Antibody Fv substitutions against a bacterial DUF5679 domain-containing protein

The binder covered a broad surface of the target, a bacterial DUF5679 domain-containing protein, running from a proline-rich N-terminal loop across a helical region to a short strand and its neighbouring loops. All structures and judgements about binding here were computed, and none was measured.

Target sequence: MPIQPDNPFTPQAAKRWIKIPQWAQEKILANVFCGKCLGSVPIILEKAEMRDRDLILMGTCNNCGKKICRVVEPE

Starting Fv: VH: EVQLVESGGGLVKPGGSLKLSCAASGFEFYIYQMSWVRQTPEKRLEWVAMISQKGDTTYYPDSVKGRFTISRDNAKNTLYLQMSSLRSEDTAMYYCARGFAYVGFFYWGQGTLVTVSA VL: DIQMTQSPASQSASLGESVTITCLASQTVDFALAWYQQKPGKSPQLLIYAAQYLADGVPSRFSGSGSGTKFSFKISSLQAEDFVSYYCQQYGSPSMTFGGGTKLEIK

The two are predicted to dock like this:
């Protein structure tokens, strides 16, 4: 059972995400590059996971429907 | 500036229905899940509904399940709560709230009062 | 449902003192625990999320700790504006629940 409806985060990704200030979280979700739209778009987040030390946000471009992602590197 | 503004509250008799609205502005509404939270006259807080970003998944506590329906219109940046079979214990201030993945409810509206009495 | 037991229900204290409020969950909520402040006539405001992280704009005299089933919230060096109500809330299950609240009164 999911902890919250539509929770996209693995436990490890969640631990990383909660350390990011809320204002930065908002900017990250609103600004993901879409290769089809050739620009930054908001992401409808579907999954978030860790690859090594990077947080990978994956989802859908609301404008064109293409699967897009954003890498959030450690500070 | 993020704003959430509720409306549609009022006085209603038991068994009646009421539809609340919440107008959202200052953020990309469709990328966030949304909730309704109520506060009783005794000051107890109770979460009463949550809806996914696309509106295809909803959750309710047992106290309102089957009587309340949360919905959203992403084109209008508006969240709704359809309440039916209202009871006196549903009397409360109803708040629209935005929460997302392990952050809690960071933004709340000012609330709309629902009074259920004979 | 996960029941949240918040204590104390009320607390008196003087300016400059510290206070601690506790929430116990009937089942583990891991770290999914928030603390809210509510001033009279206003909606709740998030202070702490994920048990220990300050929400944007919240002064550092507020802090939180705990995981699993036992959580603590502390206000250090109490200011006049802190004598209001506080609530915990678990969001570690689809059926989110709040503690019963703590009213902090100036002595």
């Amino acid at each position: 059972m999911p902890i919250q409806p539509d929770n996209p985060f693995t436990p490890q990704a969640a631990k990383r995400w909660i350390k990011i200030p809320q204002w930065a979280q908002e900017k990250i979700l609103a600004n993901v590059f879409c290769g089809k739209c050739l620009g930054s778009v908001p992401i409808i987040l579907e999954k978030a996971e860790m690859r090594d030390r990077d947080l990978i946000l994956m989802g859908t471009c609301n404008n064109c429907g293409k699967k897009i992602c954003r890498v959030v590197e450690p500070e | 500036e993020v704003q959430l503004v509720e409306s549609g509250g009022g006085l209603v008799k038991p068994g009646g229905s009421l539809k609340l609205s919440c107008a959202a502005s200052g953020f990309e509404f469709y990328i966030y899940q949304m909730s309704w939270v109520r506060q009783t006259p005794e000051k107890r807080l109770e979460w009463v509904a949550m809806i996914s970003q696309k509106g295809d998944t909803t959750y309710y506590p047992d106290s309102v399940k089957g009587r309340f329906t949360i919905s959203r219109d992403n084109a209008k940046n508006t969240l709704y709560l359809q309440m039916s079979s209202l009871r006196s214990e549903d009397t409360a201030m109803y708040y629209c709230a935005r929460g997302f993945a392990y952050v809690g409810f960071f933004y709340w509206g000012q609330g709309t009062l629902v009074t259920v009495s004979a | 449902d996960i029941q949240m037991t918040q204590s104390p229900a009320s607390q008196s204290a003087s300016l400059g003192e510290s206070v601690t409020i506790t929430c116990l969950a009937s089942q583990t909520v891991d770290f999914a625990l928030a603390w809210y402040q509510q001033k009279p006539g206003k909606s709740p405001q998030l202070l702490i999320y994920a048990a220990q992280y300050l929400a944007d704009g919240v002064p550092s005299r507020f802090s939180g700790s705990g995981s699993g089933t036992k959580f603590s919230f502390k206000i250090s060096s109490l200011q006049a504006e802190d004598f209001v109500s506080y609530y915990c809330q678990q969001y570690g299950s689809p059926s989110m629940t709040f503690g019963g609240g703590t009213k902090l009164e100036i002595k």

Binder residues carry H: for the heavy chain or L: for the light chain, target residues have no prefix, and numbering is sequential along each chain. Each mutant was made from, and compared with, the baseline, the best design up to that point.

H:K54R with H:F100N gave a much poorer predicted binder. H:K54 had rested on I44, and H:F100, in CDR-H3, on L29 and L45. The mutant could not be placed on the target with confidence, so its contacts were unknown. Putting a small polar amide against two leucines was a plausible cause, though the substitutions were not separated.

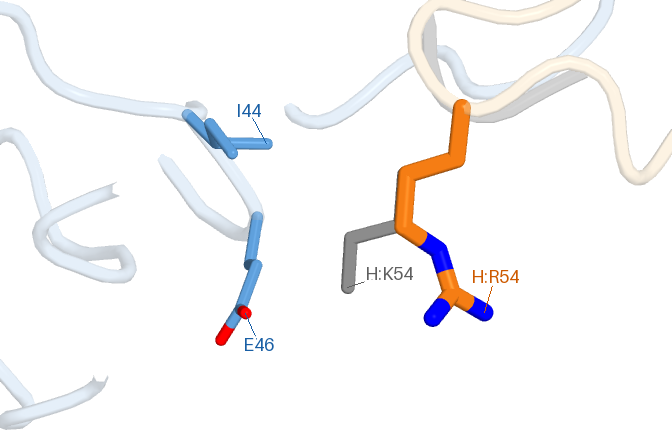
H:K54R near I44 and E46, with the mutant laid onto the earlier design's pose; in close-ups the old side chain is gray, the new one orange and target residues blue. Each close-up shows one of several predicted models, with close polar atoms joined by dashes; the text counts only contacts that most of the models share.

With H:Y30S, predicted affinity rose sharply. This CDR-H1 tyrosine had lain against P42, I44 and N62, whereas serine hydrogen-bonded to N62. Its neighbours H:E28 and H:I31 also reached N62, and H:Q53 met I44, suggesting that the smaller side chain let the loop settle closer. The mutant became the baseline.

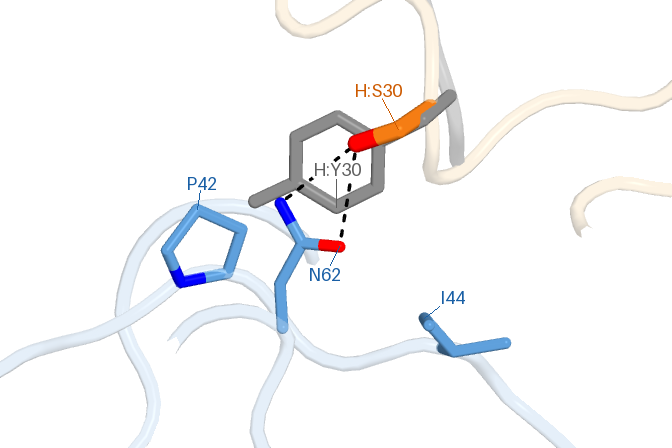
H:Y30S with P42, I44 and N62.

H:R98K with H:F100W was a predicted loss. Lysine preserved the salt bridge to E26, but tryptophan left L29 and only grazed L45. The H:A101 contact with F9 disappeared, as did hydrogen bonds from H:Y107 to E26 and from L:Y49 to the I18 backbone. The larger ring may have fitted badly, and the baseline stood.

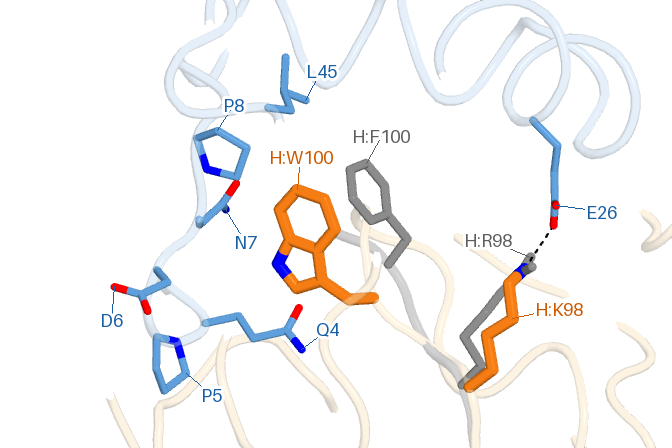
H:F100W and H:R98K with Q4 to P8, E26 and L45.

H:T57I with H:F100R was far less likely to bind, by the model. Neither residue at H:57 touched the target steadily. Arginine kept the L29 contact but lost L45, and although H:K54 gained a salt bridge to E46, H:Q33 and H:Y59 let go of D6 and P5. A charge was probably ill suited to the leucine patch. Neither substitution was kept.

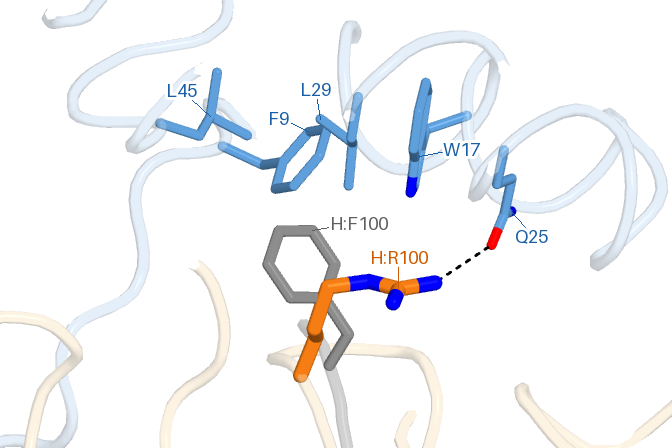
H:F100R with F9, W17, Q25, L29 and L45.

H:G99N with L:G92Y made a better predicted binder. H:99 had no steady contact before or after. In CDR-L3, glycine had only skimmed P2 to Q4, while tyrosine lay along M1, P2 and I3, with hydrogen bonds to the M1 and I3 backbones. This hold on the N-terminus may have outweighed lost heavy-chain contacts with N62, D6 and L45, although neither substitution was tested alone. Both entered the baseline.

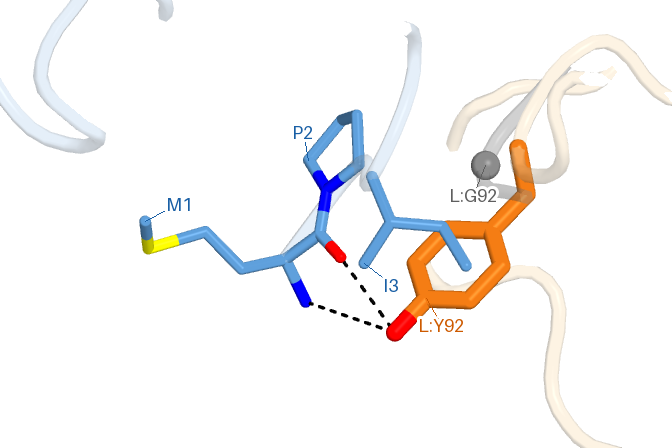
L:G92Y with M1, P2 and I3.

For L:A32L with L:P94V, predicted affinity rose. L:32 stayed without a steady contact, and valine kept the proline's contact with P5 but not with I3. L:Y92 gained a backbone hydrogen bond with Q4, while contacts with M1 and between H:K54 and I44 were lost. These changes did not clearly explain the gain. Both substitutions were carried forward.

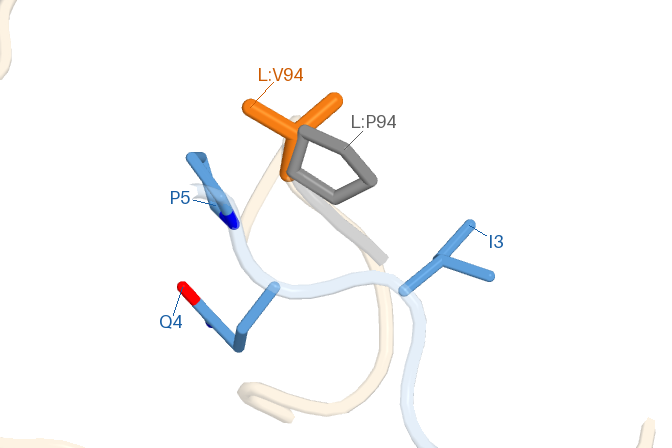
L:P94V with I3, Q4 and P5.

H:F100L alone was expected to be a weaker binder. In this baseline the phenylalanine nestled among F9, W17, L29 and L45, whereas leucine just brushed Q25 and L29. New light-chain contacts with Q22 apparently did not make up for the lost hydrophobic packing in this setting, and phenylalanine stayed.

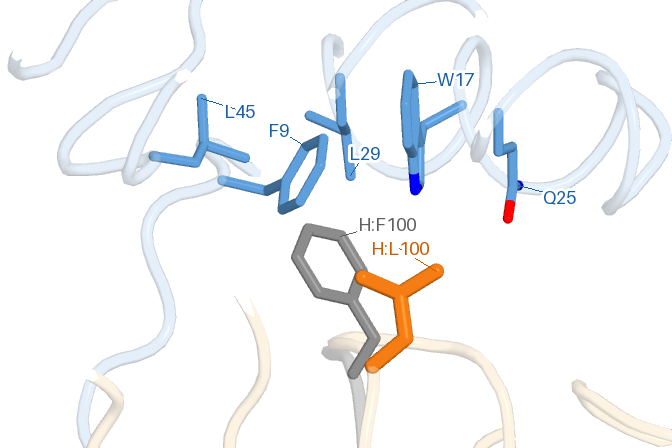
H:F100L with F9, W17, Q25, L29 and L45.

Predicted affinity fell with H:Y102F and H:V103L. Phenylalanine retained the tyrosine's packing on N7, F9, A14 and I18 and added W17, but had no hydroxyl to bond to N7. H:103 made only glancing contacts with either side chain. H:F100 also lost W17, and L:D56 lost its packing on W23, so no single cause stood out. The pair was dropped.

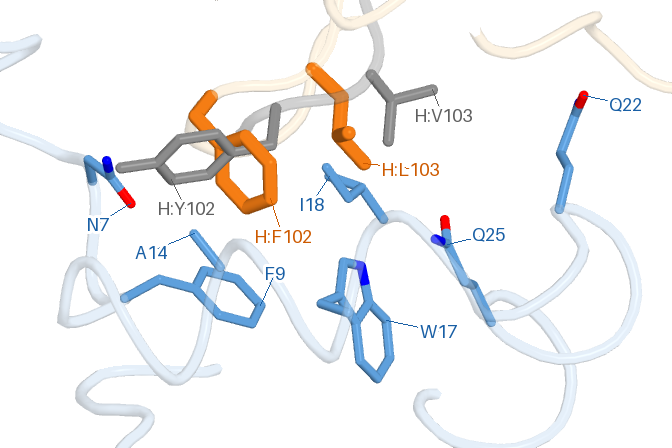
H:Y102F and H:V103L with N7, F9, A14, W17, I18, Q22 and Q25.

H:Y102S with L:Y53H was a poorer predicted binder. Serine touched F9 and hydrogen-bonded to W17 but gave up N7, A14 and I18. In CDR-L2, histidine kept I18 and lost K19. Both side chains were smaller, and reduced cover of the helical surface may have been the cost. The baseline was unchanged.

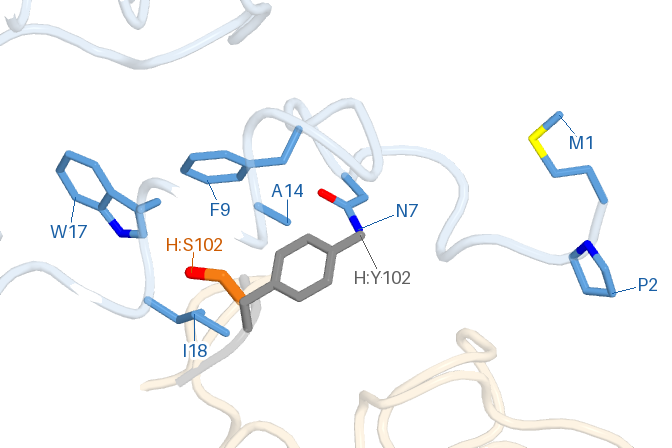
H:Y102S with M1, P2, N7, F9, A14, W17 and I18.

H:E28P, H:F100L, H:Y102L and L:M96Y together brought a predicted gain. Proline sat on P42 as glutamate had, and L:96 went from a faint contact with Q4 to one with P5. H:L100 again made only light contacts, but H:L102 packed against F9, A14, W17 and I18 without the N7 hydrogen bond. It may have compensated by covering W17, which H:100 had released, though no one substitution could be credited. All four joined the baseline, including H:F100L, which alone had been a predicted loss.

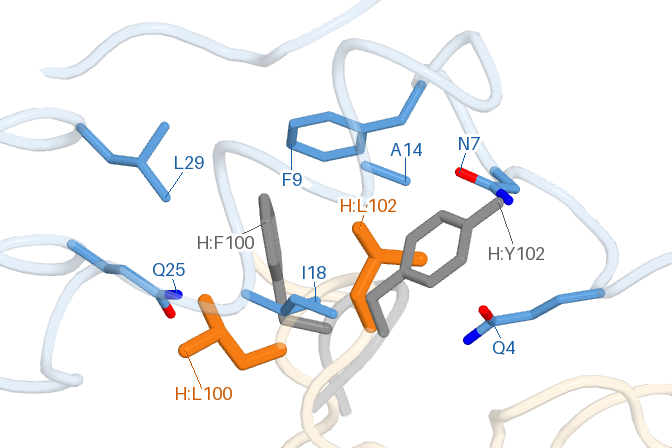
H:Y102L and H:F100L with Q4, N7, F9, A14, I18, Q25 and L29.

H:S30H, H:K54Y, H:L100Q and L:A55Y produced a large predicted loss. Histidine kept the N62 hydrogen bond and packed on I44 and N62, H:Y54 reached I44, and L:Y55 pressed more firmly on Q22 than alanine had. Glutamine only grazed L29 and L45, and the hydrogen bonds from H:Q33 to the P5 backbone and H:Y107 to E26 vanished. Renewed bulk at H:30 or polarity at H:100 could have been responsible. None was retained.

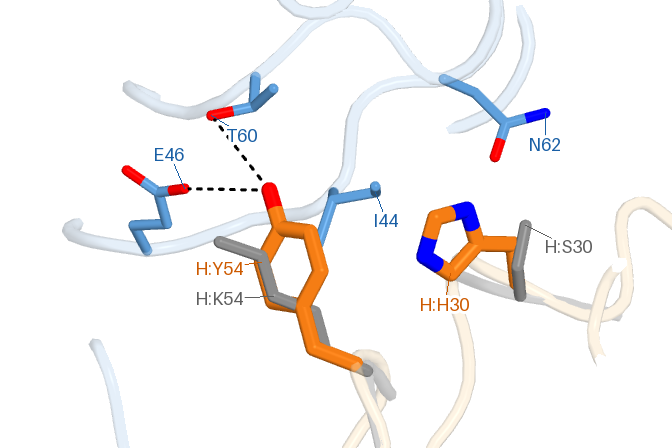
H:S30H and H:K54Y with I44, E46, T60 and N62.

L:Y53W left predicted affinity essentially unchanged. Tryptophan lay on I18 and K19 just as tyrosine had, while H:Q33 lost its bond to the P5 backbone. Either large ring seemed adequate on this part of the helix, and tyrosine remained.

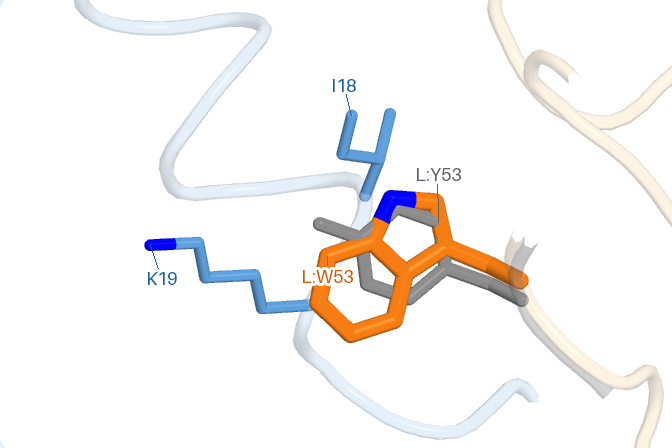
L:Y53W with I18 and K19.

The mutant carrying H:P28Y, H:L102W, L:F31L and L:Y49H was less likely to bind, by the model. H:Y28 added A30 to the P42 contact, and H:W102 bonded to N7 but lost W17. L:L31 no longer held I18, and histidine at the framework position L:49 lost the tyrosine's hydrogen bonds to the I18 backbone and Q22. H:Y107 also released E26. A looser grip on the helices may have outweighed new CDR-H2 bonds to E46 and D6, and the baseline stood.

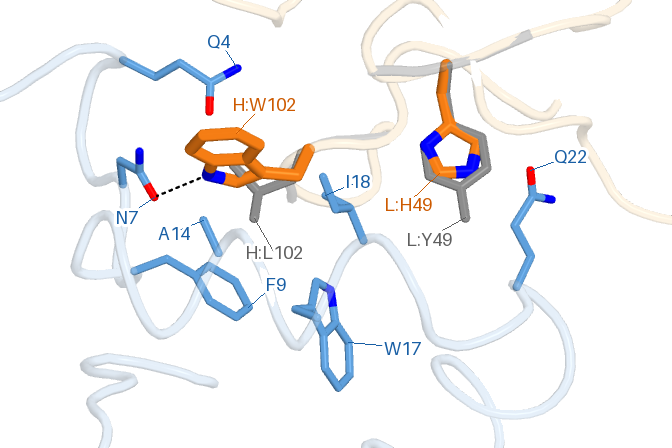
H:L102W and L:Y49H with Q4, N7, F9, A14, W17, I18 and Q22.

H:K54R with H:A101P was about as likely to bind as the baseline, by the model. Where lysine had no steady contact, arginine lay on I44, paired with E46 and hydrogen-bonded to T60. Proline replaced alanine's faint contacts with packing on F9 and L29 and a backbone hydrogen bond to W17. Why these additions brought no benefit was unclear, and the pair was not adopted.

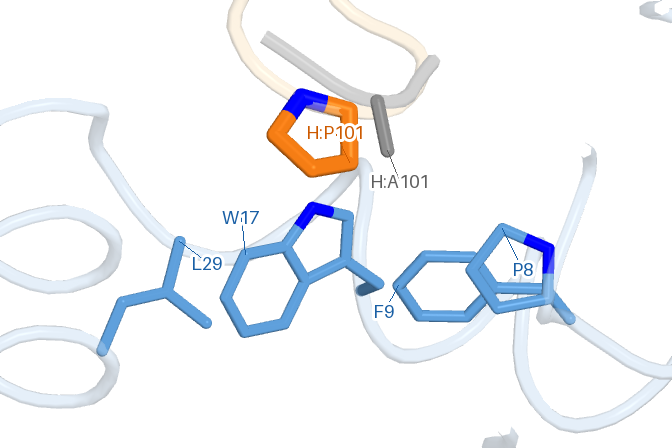
H:A101P with P8, F9, W17 and L29.

H:Q53W with L:A50D was expected to be a much weaker binder. The pose shifted: H:53 moved from I44 to P8, and H:I31 left I43, I44 and N62 for E26. Aspartate scarcely met I18, on which alanine had packed. Either the bulky ring near the strand or the charge beside a hydrophobic side chain could have displaced the Fv. Both were discarded.

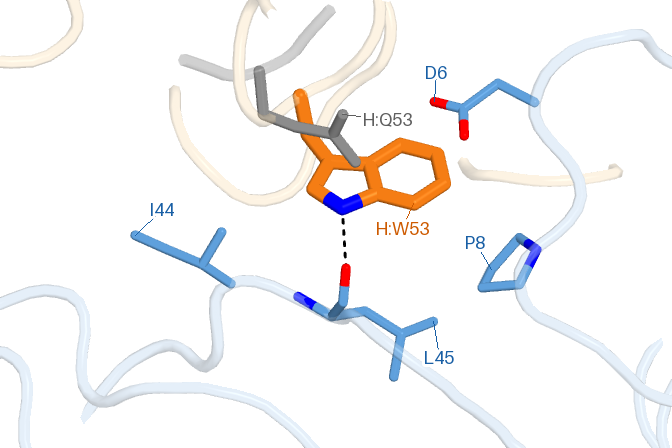
H:Q53W with D6, P8, I44 and L45.

H:K54R with H:F106P was neither a predicted gain nor a loss. Arginine again bonded to E46 and T60, while proline retained little of the phenylalanine's contact with Q22, and H:Q33 lost its P5 backbone bond. These effects may have cancelled or simply been small. The baseline was kept.

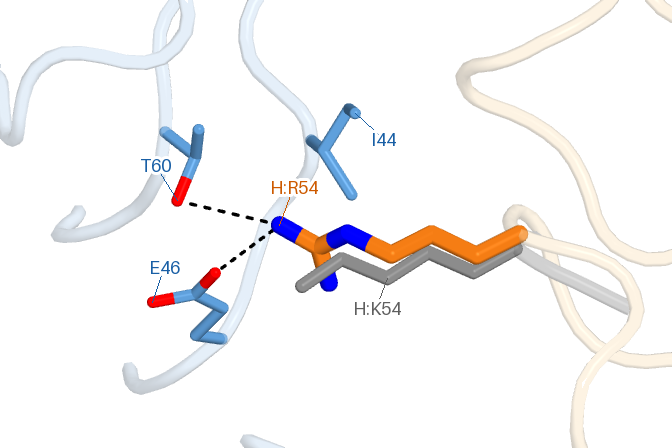
H:K54R with I44, E46 and T60.

With H:M50V and H:Q53I, predicted affinity held roughly steady. Valine sat on P5 as methionine had, and isoleucine touched I44 more lightly than glutamine. Along the N-terminal loop, H:Q33 moved its backbone hydrogen bond from P5 to D6, L:S93 bonded to the I3 backbone and L:V94 left P5. The exchange appeared even, and neither substitution was kept.

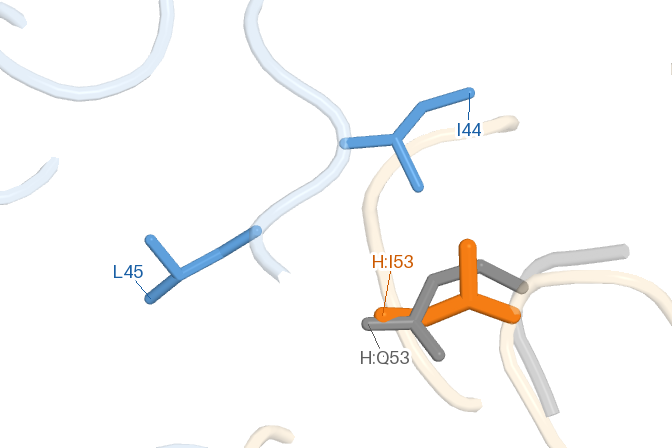
H:Q53I with I44 and L45.

The best design overall carried H:E28P, H:Y30S, H:G99N, H:F100L, H:Y102L, L:A32L, L:G92Y, L:P94V and L:M96Y. It was a far better predicted binder than the starting Fv, with a confidently modelled interface.

Final Fv: VH: EVQLVESGGGLVKPGGSLKLSCAASGFPFSIYQMSWVRQTPEKRLEWVAMISQKGDTTYYPDSVKGRFTISRDNAKNTLYLQMSSLRSEDTAMYYCARNLALVGFFYWGQGTLVTVSA VL: DIQMTQSPASQSASLGESVTITCLASQTVDFLLAWYQQKPGKSPQLLIYAAQYLADGVPSRFSGSGSGTKFSFKISSLQAEDFVSYYCQQYYSVSYTFGGGTKLEIK

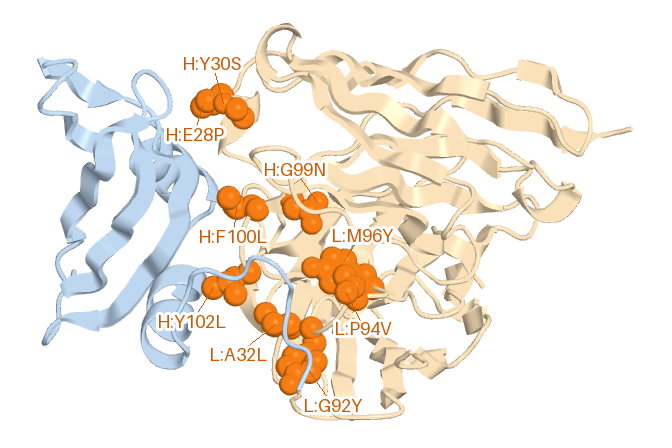
The whole final complex, with the target pale blue, the binder pale orange and side chains that differ from the start as orange spheres.

On the strand side of this target, the predictions favored a small hydrogen-bonding residue at H:30 facing N62, with hydrophobic H:I31 spread over L29 and P42 to I44. On the helices they favored nonpolar cover of F9, A14, W17 and I18, supplied by H:L102, with L:F31, L:A50 and a large aromatic at L:53 gathered around I18. The favored polar contacts were L:Y49 and L:D56 bonding to the helix around I18 to W23, and H:R98 and H:Y107 holding E26; every mutant that lost the H:Y107 bond was a predicted loss. The N-terminal loop suited backbone hydrogen bonds from H:Q33 and L:Y92, with nonpolar packing on P5 from H:50, H:59 and L:94.

The predictions argued against polar or charged residues at H:100, where phenylalanine was favored until leucine arrived with other changes. They also disfavored bulk at H:30, smaller replacements for the light-chain aromatics around I18, and tryptophan at H:53 combined with aspartate at L:50, although most of this evidence came from combined substitutions. Extra bonds to E46 and T60 brought no predicted gain in the mutants that made them.